# Designing a nanobody against ribosomal protein bL28

This site on the large ribosomal subunit protein bL28 of Orientia tsutsugamushi poses a mixed chemical problem. Its helices and loops place a small nonpolar patch among acidic side chains, lysines and exposed backbone, so a binder must cover the patch while finding partners for the polar groups around it.

Target sequence: MSRVCELTGVSVQSGHNVSHSQRKTKRKFLPNLQNVSLFSDSLKKAFKFKVVARAIRTLDKVGGLDCYLLSASDKILSKFAIEVKKIIKNNGSKSS

Starting nanobody: EVQLVESGGGVVQPGGSLRLSCVASRITSLSDYMAWYRQTPGNQRDWLATIRRDGTARYADSVKGRFTVSRDNAKNTVYLQMNSLRPEDTALYYCRDMINDYWGQGTLVTVSS

Co-folded model of the target and the binder:
């Protein structure tokens, strides 16, 4: 039911709970998830992630996908993001 | 276990230059992602630059054009050349192995007018 940003762990839910009181329809300001293709410099491959737009800006500030994943806690990453991080770590540990 | 030791910090006038070094021991080769960060009191460590094994570098906007990261894989050493230093560059500078998540102890840079 919940949709979660694969890189930040931010939850986006469709169909917010409506109180039992009178209906006040307000515009949603929750960020939408975007499917983006993000390039890994070390792996020379692009990977698709569902992310909030803020995550894309954060990636640019920290030097790209690899640097972001290497710095991020596994607690906020999706299973797929953790797998990509592990591949990056394994590749980066090898000599030459 | 990898040990990272930074050196080259010191006191310099605004507009001056410093070259920091980070020597890694107990390894056969540096990892693919080596990085420099800095930290001022009361703040988190800020990313400055990353350099890959092939020499490809990326920089934070705040230091682009003034700082240059390089590495000598034969010596297991990473460098940070800092030019046109400003008082706001005063910080403790850390070397990081991003693959294995090791940090050095830091080297202090003071830019005083």
């Amino acid at each position: 039911m919940s949709r979660v940003c694969e890189l930040t762990g931010v939850s986006v839910q469709s169909g917010h709970n409506v109180s039992h009181s009178q209906r006040k329809t307000k515009r949603k300001f929750l960020p939408n998830l975007q499917n983006v293709s993000l390039f890994s410099d070390s792996l020379k491959k692009a990977f698709k992630f569902k992310v909030v737009a803020r995550a894309i800006r954060t990636l640019d500030k920290v030097g790209g996908l690899d640097c972001y994943l290497l710095s991020a806690s596994d607690k906020i990453l999706s299973k797929f993001a953790i797998e990509v991080k592990k591949i990056i770590k394994n590749n980066g540990s090898k000599s030459s | 276990e990898v040990q990272l030791v930074e050196s080259g910090g010191g006191v310099v006038q605004p507009g001056g230059s410093l070259r920091l070094s980070c020597v890694a021991s107990r390894i056969t080769s540096l990892s693919d992602y080596m990085a420099w960060y800095r930290q001022t009191p009361g703040n988190q460590r800020d990313w400055l630059a990353t350099i890959r094994r092939d020499g490809t570098a990326r920089y934070a906007d705040s230091v682009k054009g003034r700082f240059t990261v390089s590495r000598d894989n034969a010596k297991n050493t990473v460098y940070l050349q800092m030019n046109s230093l400003r008082p706001e560059d005063t910080a403790l500078y850390y070397c990081r192995d991003m693959i294995n998540d090791y940090w050095g102890q830091g080297t202090l840079v003071t830019v005083s007018s």

Residues are numbered sequentially along each chain, not by an antibody scheme. All structures and effects on binding come from computation, and none is measured. Each variant is compared with the parent sequence, the best design so far, and is carried forward only if it improves on it.

## 1. Binder positions 58 and 99

With glutamate in place of Arg58 and valine in place of Ile99, the nanobody is predicted to bind far more weakly. No reliable pose emerges, so only the parent's contacts can guide an explanation. Arg58, in CDR2, forms a salt bridge with the target's Asp41, which glutamate would probably repel. Ile99, in CDR3, rests against the target's Leu70, Lys89 and Gly92, and valine offers one carbon less to fill that space.

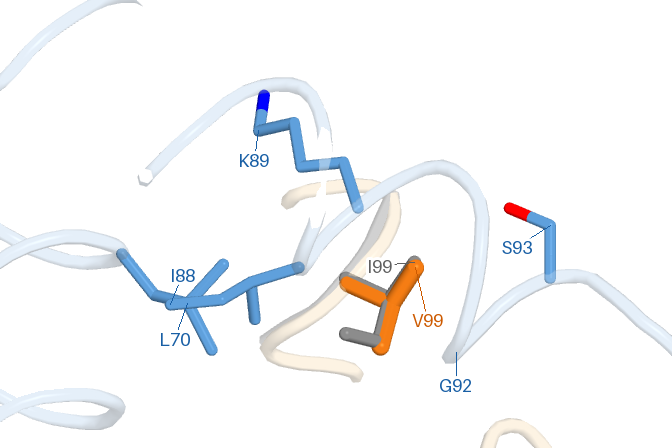
Valine in place of Ile99, laid onto the parent's pose near target Leu70, Lys89 and Gly92, with the old side chain gray, the new one orange and target residues blue. Each close-up shows one of several predicted models, with close polar atoms joined by dashes; the discussion ignores those that don't recur across predictions.

## 2. Binder positions 33 and 99

Alanine in place of Tyr33, with tyrosine in place of Ile99, is strongly disfavored by the calculation, and the pose is uncertain. In the parent, Tyr33 of CDR1 lies across the target's Ser42, Asp66, Cys67 and Leu70 and hydrogen-bonds to Asp66. Alanine can supply neither that coverage nor that bond, while a ring at 99 may be too bulky.

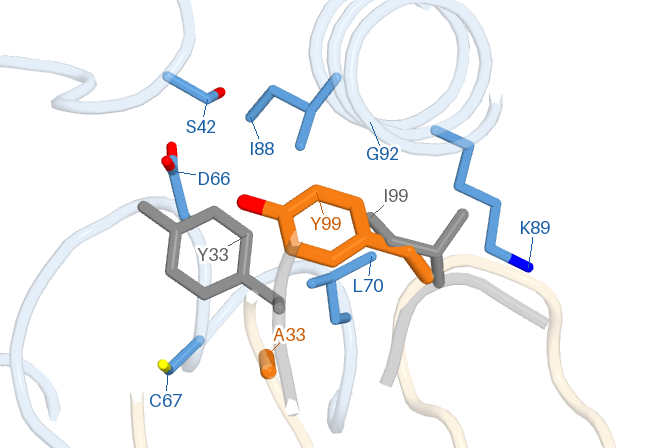
Tyrosine in place of Ile99 and alanine in place of Tyr33, near target Asp66, Cys67, Leu70 and Lys89.

## 3. Binder positions 99 and 100

Phenylalanine in place of Ile99 and leucine in place of Asn100 give a much lower predicted affinity, with no dependable pose. Asn100 only grazes the target's Ser93, so suspicion falls on position 99, where a flat ring may fit poorly in a space that accommodates a branched chain.

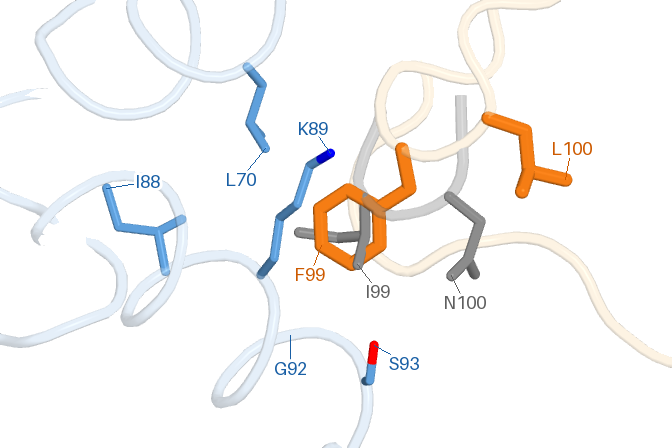
Phenylalanine in place of Ile99 and leucine in place of Asn100, near target Leu70, Lys89 and Ser93.

## 4. Binder positions 96 and 100

The variant with glutamine in place of Arg96 and serine in place of Asn100 is predicted to bind far worse and cannot be placed with confidence. Arg96, in CDR3, hydrogen-bonds to the target's helical Ser71. The shorter glutamine may not reach it, though the substitution at 100 could also contribute.

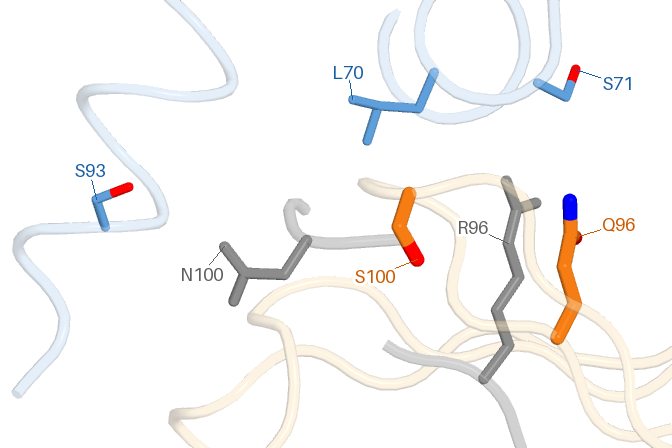
Glutamine in place of Arg96 and serine in place of Asn100, near target Ser71 and Ser93.

## 5. Binder positions 52 and 96

Isoleucine in place of Arg52, with tryptophan in place of Arg96, lowers predicted affinity sharply and leaves the pose unresolved. Arg52, in CDR2, hydrogen-bonds to the backbone of the target's Asp41 and touches Ser42, but also sits near the like charge of Lys44. Any relief from that repulsion seems outweighed by exchanging two flexible, polar side chains for hydrophobic ones.

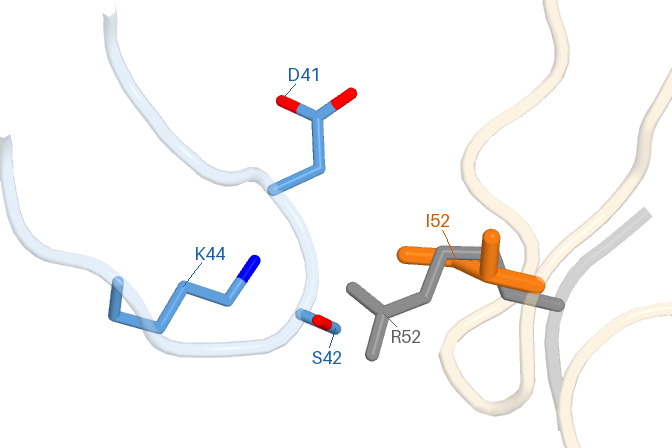
Isoleucine in place of Arg52, near target Asp41, Ser42 and Lys44.

## 6. Binder positions 96 and 99

Leucine in place of both Arg96 and Ile99 is heavily disfavored by the calculation, which finds no trustworthy pose. Leucine at 96 cannot hydrogen-bond to the target's Ser71. At 99 it preserves size and hydrophobicity but moves the branch point, which may spoil the fit against the target's Leu70.

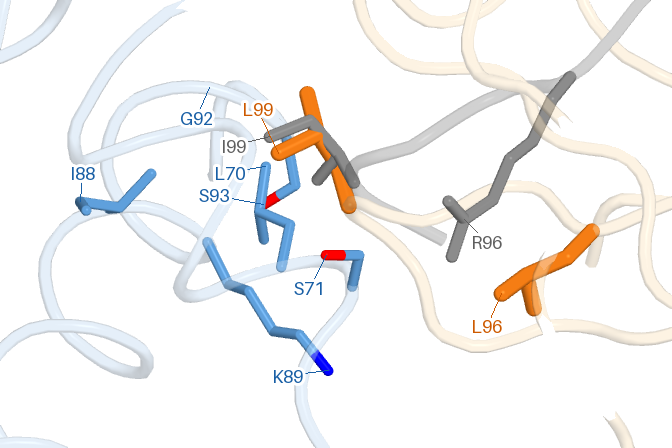
Leucine in place of Ile99 and of Arg96, near target Leu70, Ser71 and Lys89.

## 7. Binder positions 33 and 52

With phenylalanine in place of Tyr33 and glycine in place of Arg52, predicted binding is much weaker, and the pose is in doubt. Phenylalanine lacks the hydroxyl that engages the target's Asp66. Glycine removes the side chain that meets its Asp41 and Ser42, and may also loosen CDR2.

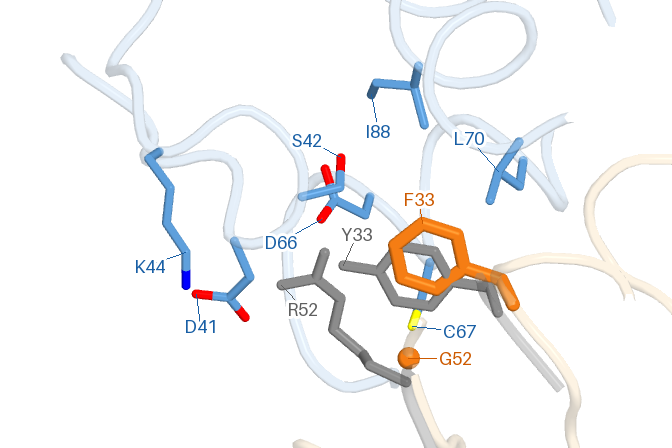
Phenylalanine in place of Tyr33 and glycine in place of Arg52, near target Asp41, Ser42 and Asp66.

## 8. Binder positions 31 and 58

With arginine in place of Ser31 and lysine in place of Arg58, the nanobody is predicted to bind more tightly. In CDR1, Ser31 merely brushes the target's Gly92, whereas the longer arginine rests on Ser93. Lys58 stays against the target's Gly63 but lacks the old salt bridge to Asp41 and hydrogen bond to the Gly63 backbone. With polar contacts lost, the gain has no obvious structural explanation. Both substitutions enter the parent sequence.

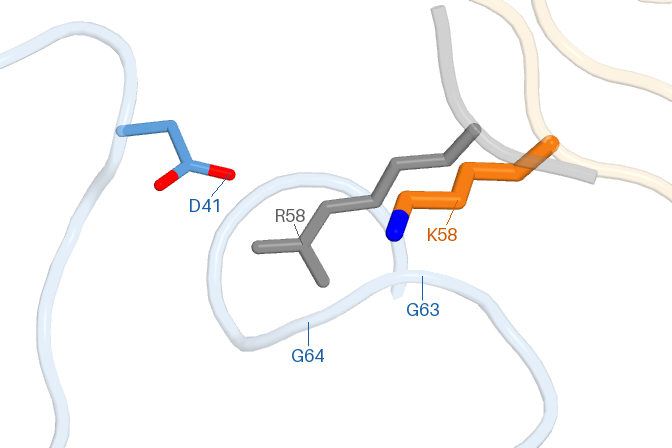
Lysine in place of Arg58, near target Asp41, Gly63 and Gly64.

## 9. Binder positions 58 and 99

Arginine in place of Lys58, with valine in place of Ile99, is predicted to bind much worse. The restored arginine, like the lysine, simply lies against the target's Gly63. Val99 keeps the target's Lys89, Gly92 and Ser93 but no longer reaches Leu70. That lost hydrophobic contact is a plausible cause, although the reversal at 58 may share responsibility.

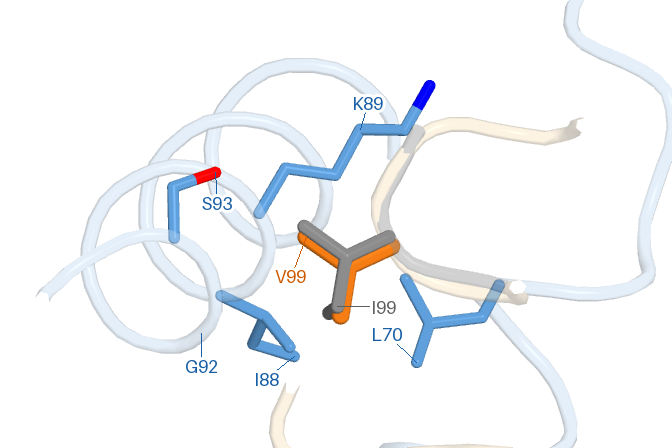
Valine in place of Ile99, near target Leu70, Lys89, Gly92 and Ser93.

## 10. Binder positions 52 and 99

Predicted affinity is far lower with phenylalanine in place of Arg52 and tyrosine in place of Ile99, and no convincing pose is found. The ring at 52 would face the target's polar Asp41 and Ser42. Tyrosine at 99 again accompanies a large loss, consistent with limited room between the target's Leu70 and Lys89.

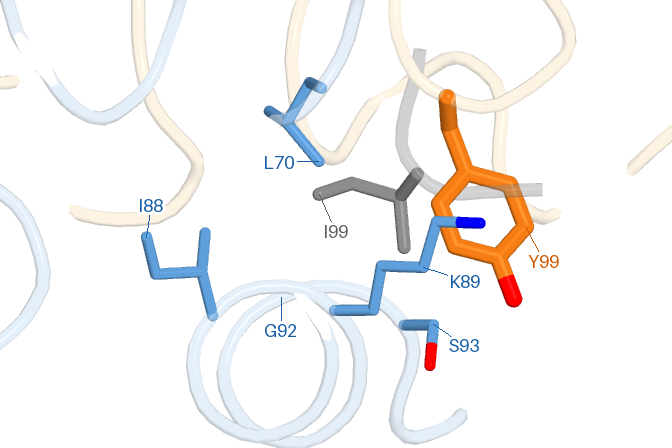
Tyrosine in place of Ile99, near target Leu70, Ile88, Lys89 and Gly92.

## 11. Binder positions 31 and 101

Valine in place of Arg31 and glutamate in place of Asp101 are together predicted to bind better. Val31 gives up arginine's packing on the target's Ser93 and only skims Gly92 and Ser93. In CDR3, Asp101 has no stable target contact, but glutamate, one methylene longer, forms salt bridges with the target's Lys85 and Lys89, a helical turn apart. That reach is the likelier source of the gain, though the substitutions are not tested separately. Both are carried forward, and in this new parent the binder's Lys58 also pairs with the target's Asp41 and hydrogen-bonds to the Gly63 backbone.

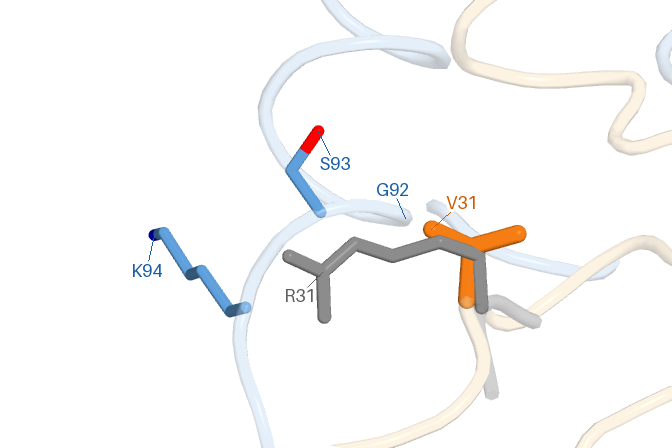
Valine in place of Arg31, near target Gly92, Ser93 and Lys94.

## 12. Binder positions 29 and 101

The calculation strongly disfavors alanine in place of Ser29 combined with arginine in place of Glu101, and settles on no clear pose. Ser29, in CDR1, hardly meets the target's Ser95. The charge reversal at 101 is the more probable cause, since it would replace attraction to the target's Lys85 and Lys89 with repulsion.

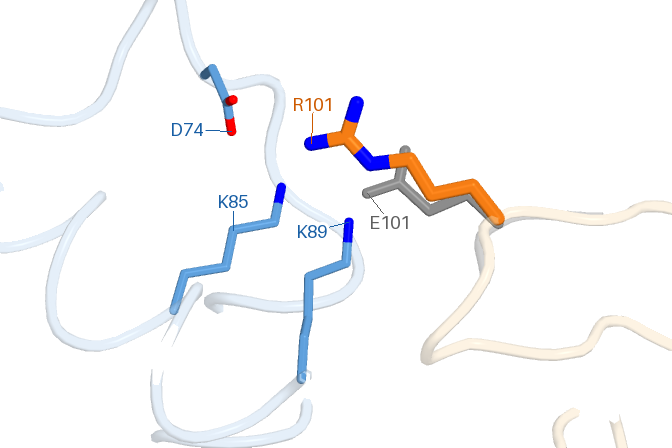
Arginine in place of Glu101, laid onto the parent's pose near target Asp74, Lys85 and Lys89.

## 13. Binder positions 32 and 99

Glutamine in place of both Asp32 and Ile99 is predicted to bind far more weakly, without a credible pose. Asp32, in CDR1, rests on the target's Gly92 and bonds to it backbone to backbone, so a new side chain need not break that bond. Glutamine at 99, however, would bring a polar amide against the target's nonpolar Leu70.

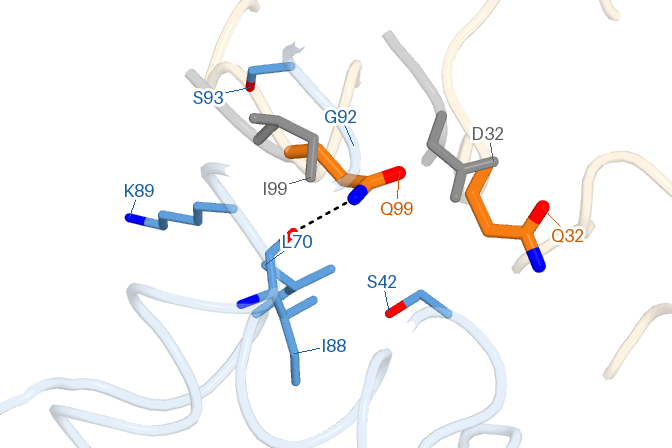
Glutamine in place of Ile99 and of Asp32, near target Leu70, Lys89 and Gly92.

## 14. Binder positions 29 and 53

With aspartate in place of Ser29 and lysine in place of Arg53, predicted affinity drops steeply. Asp29 gains a hydrogen bond to the target's Ser95. But Arg53, in CDR2, bonds to the backbone of the target's Gly92 and Lys94, whereas lysine only brushes Lys94, Ser95 and Ser96. Arginine's broad guanidinium group probably bridges backbone carbonyls better than a single amine can. The binder's Lys58 also loses its salt bridge to the target's Asp41.

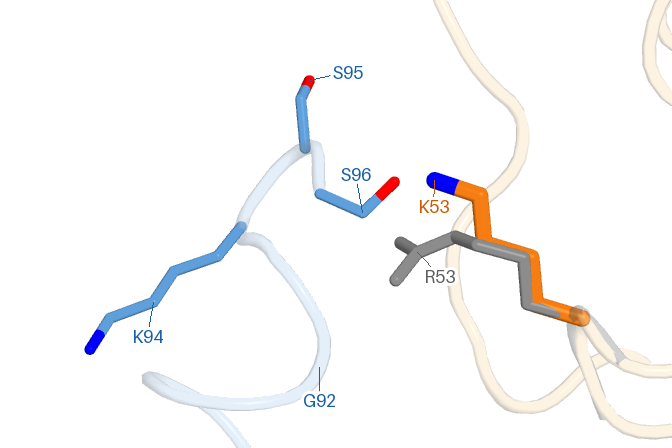
Lysine in place of Arg53, near target Gly92, Lys94, Ser95 and Ser96.

## 15. Binder positions 53 and 58

Lysine in place of Arg53, with valine in place of Lys58, is predicted to bind worse. Lys53 again misses the target's backbone hydrogen bonds. Val58 packs against the target's Val62 and Gly63 but cannot keep the salt bridge or hydrogen bond. Elsewhere, the binder's Met98 gains contact with the target's Ser71, while its Asp32, Tyr33 and Thr50 lose packing on the target's Gly92, Ser42 and Cys67, respectively. The loss is smaller than in the previous variant, which the contacts do not readily explain.

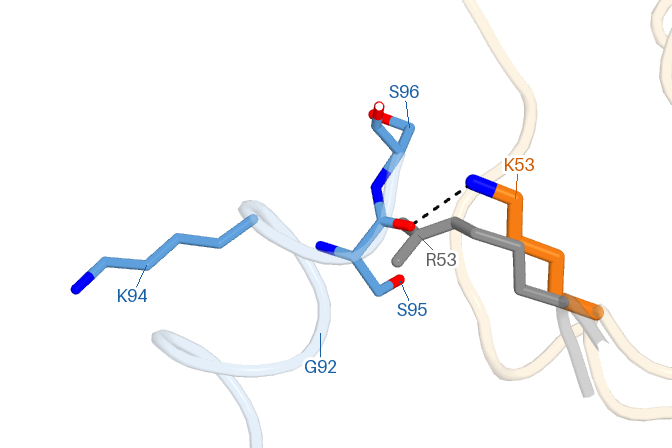
Lysine in place of Arg53, beside target Gly92, Lys94, Ser95 and Ser96.

## 16. Binder positions 33 and 52

The variant with phenylalanine in place of Tyr33 and lysine in place of Arg52 is predicted to bind much more weakly. Phe33 covers the same target residues as tyrosine but loses the hydrogen bond to Asp66, suggesting that the hydroxyl matters. Lys52 trades packing on the target's Ser42 for a salt bridge with Asp41, while the binder's Lys58 loses its bonds to the target's Asp41 and Gly63. The two lysines may compete for one carboxylate.

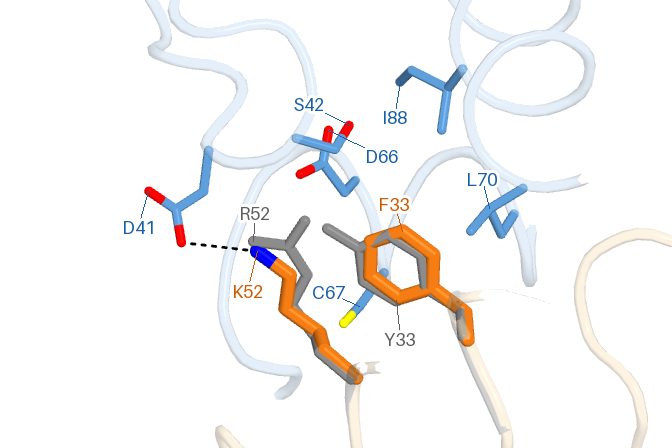
Phenylalanine in place of Tyr33 and lysine in place of Arg52, near target Asp41, Ser42 and Asp66.

## 17. Binder positions 33 and 53

Aspartate in place of both Tyr33 and Arg53 gives far lower predicted affinity and an unreliable pose. At 33 it removes the ring and would set a negative charge near the target's Asp66. At 53 it cannot donate hydrogen bonds to the backbone of the target's Gly92 and Lys94.

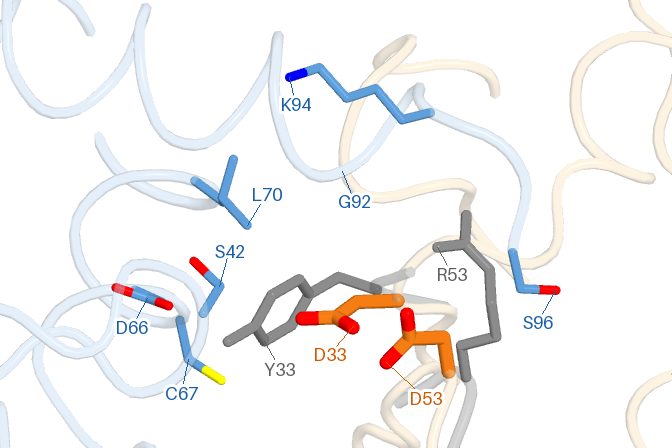
Aspartate in place of Tyr33 and of Arg53, laid onto the parent's pose near target Asp66, Leu70, Gly92 and Lys94.

## 18. Binder positions 32 and 33

Tyrosine in place of Asp32, with phenylalanine in place of Tyr33, is strongly disfavored by the calculation, and the pose stays undetermined. Position 33 again lacks a hydroxyl for the target's Asp66, and a bulky ring at 32 may disturb the close backbone approach to its Gly92.

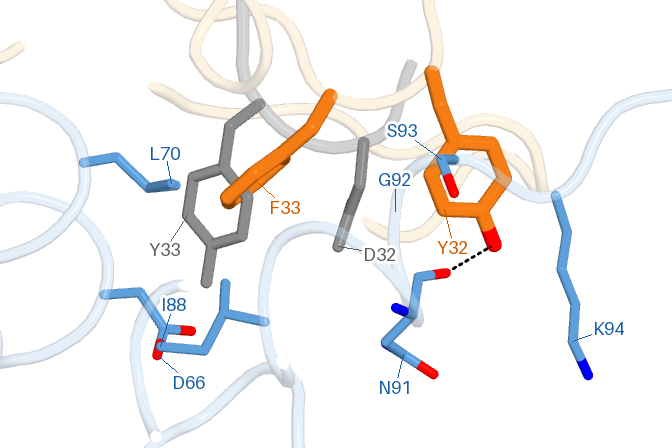
Phenylalanine in place of Tyr33 and tyrosine in place of Asp32, near target Asp66, Leu70 and Gly92.

## 19. Binder positions 99 and 101

With aspartate in place of both Ile99 and Glu101, the nanobody is predicted to bind far worse and has no well-defined pose. Asp99 would put a charge against the target's Leu70, and Asp101 is probably too short for its Lys85 and Lys89, as in the earlier parents.

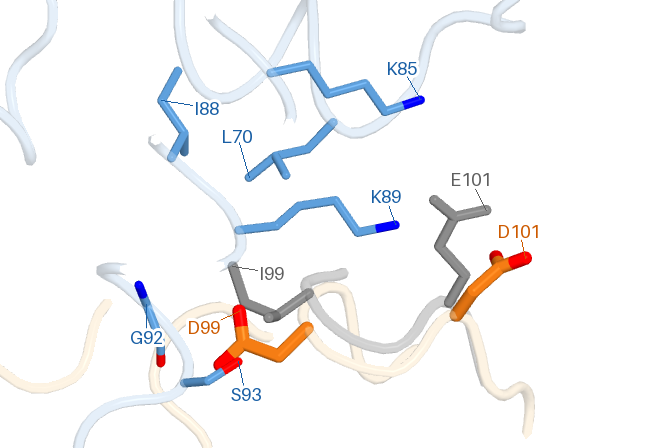
Aspartate in place of Ile99 and of Glu101, laid onto the parent's pose near target Leu70, Lys85 and Lys89.

## What the target asks of a binder

The best design is variant 11, which differs from the start by Val31, Lys58 and Glu101. It is predicted to bind far better than the starting nanobody, with moderate confidence in the modelled interface.

Final nanobody: EVQLVESGGGVVQPGGSLRLSCVASRITSLVDYMAWYRQTPGNQRDWLATIRRDGTAKYADSVKGRFTVSRDNAKNTVYLQMNSLRPEDTALYYCRDMINEYWGQGTLVTVSS

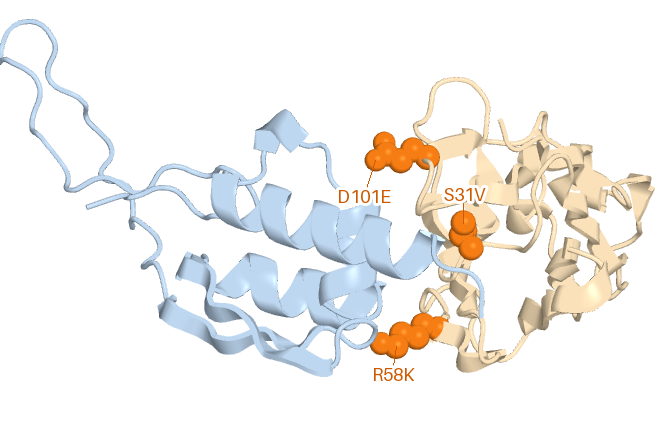
The whole final complex, with the target pale blue, the binder pale orange and side chains that differ from the start as orange spheres.

Because all substitutions come in pairs, preferences at single positions are inferences. Over the target's Cys67 and Leu70, the predictions favor keeping the binder's Tyr33, whose hydroxyl also serves the target's Asp66, and Ile99, which spans the target's Leu70 and Lys89. The binder's Met98 and Thr50 add to this packing, and its framework Trp47 covers the target's Val62, though none of these is varied.

Around that core, the predictions favor Arg53 and the backbone of Asp32 for the target's main chain near Gly92, Lys58 for the target's Asp41 and Gly63, and Glu101 to reach the target's Lys85 and Lys89. The binder's Arg52 and Arg96 are worth retaining, since every variant replacing either is disfavored, although the Arg96 hydrogen bond is absent from the final model. Position 31 appears more tolerant.

The calculations argue against smaller, aromatic, polar or differently branched side chains at binder position 99, and against removing the hydroxyl at 33. They also disfavor lysine at 52 or 53, and charges that match the facing target residue, such as an acid at 33 or 58 or a base at 101.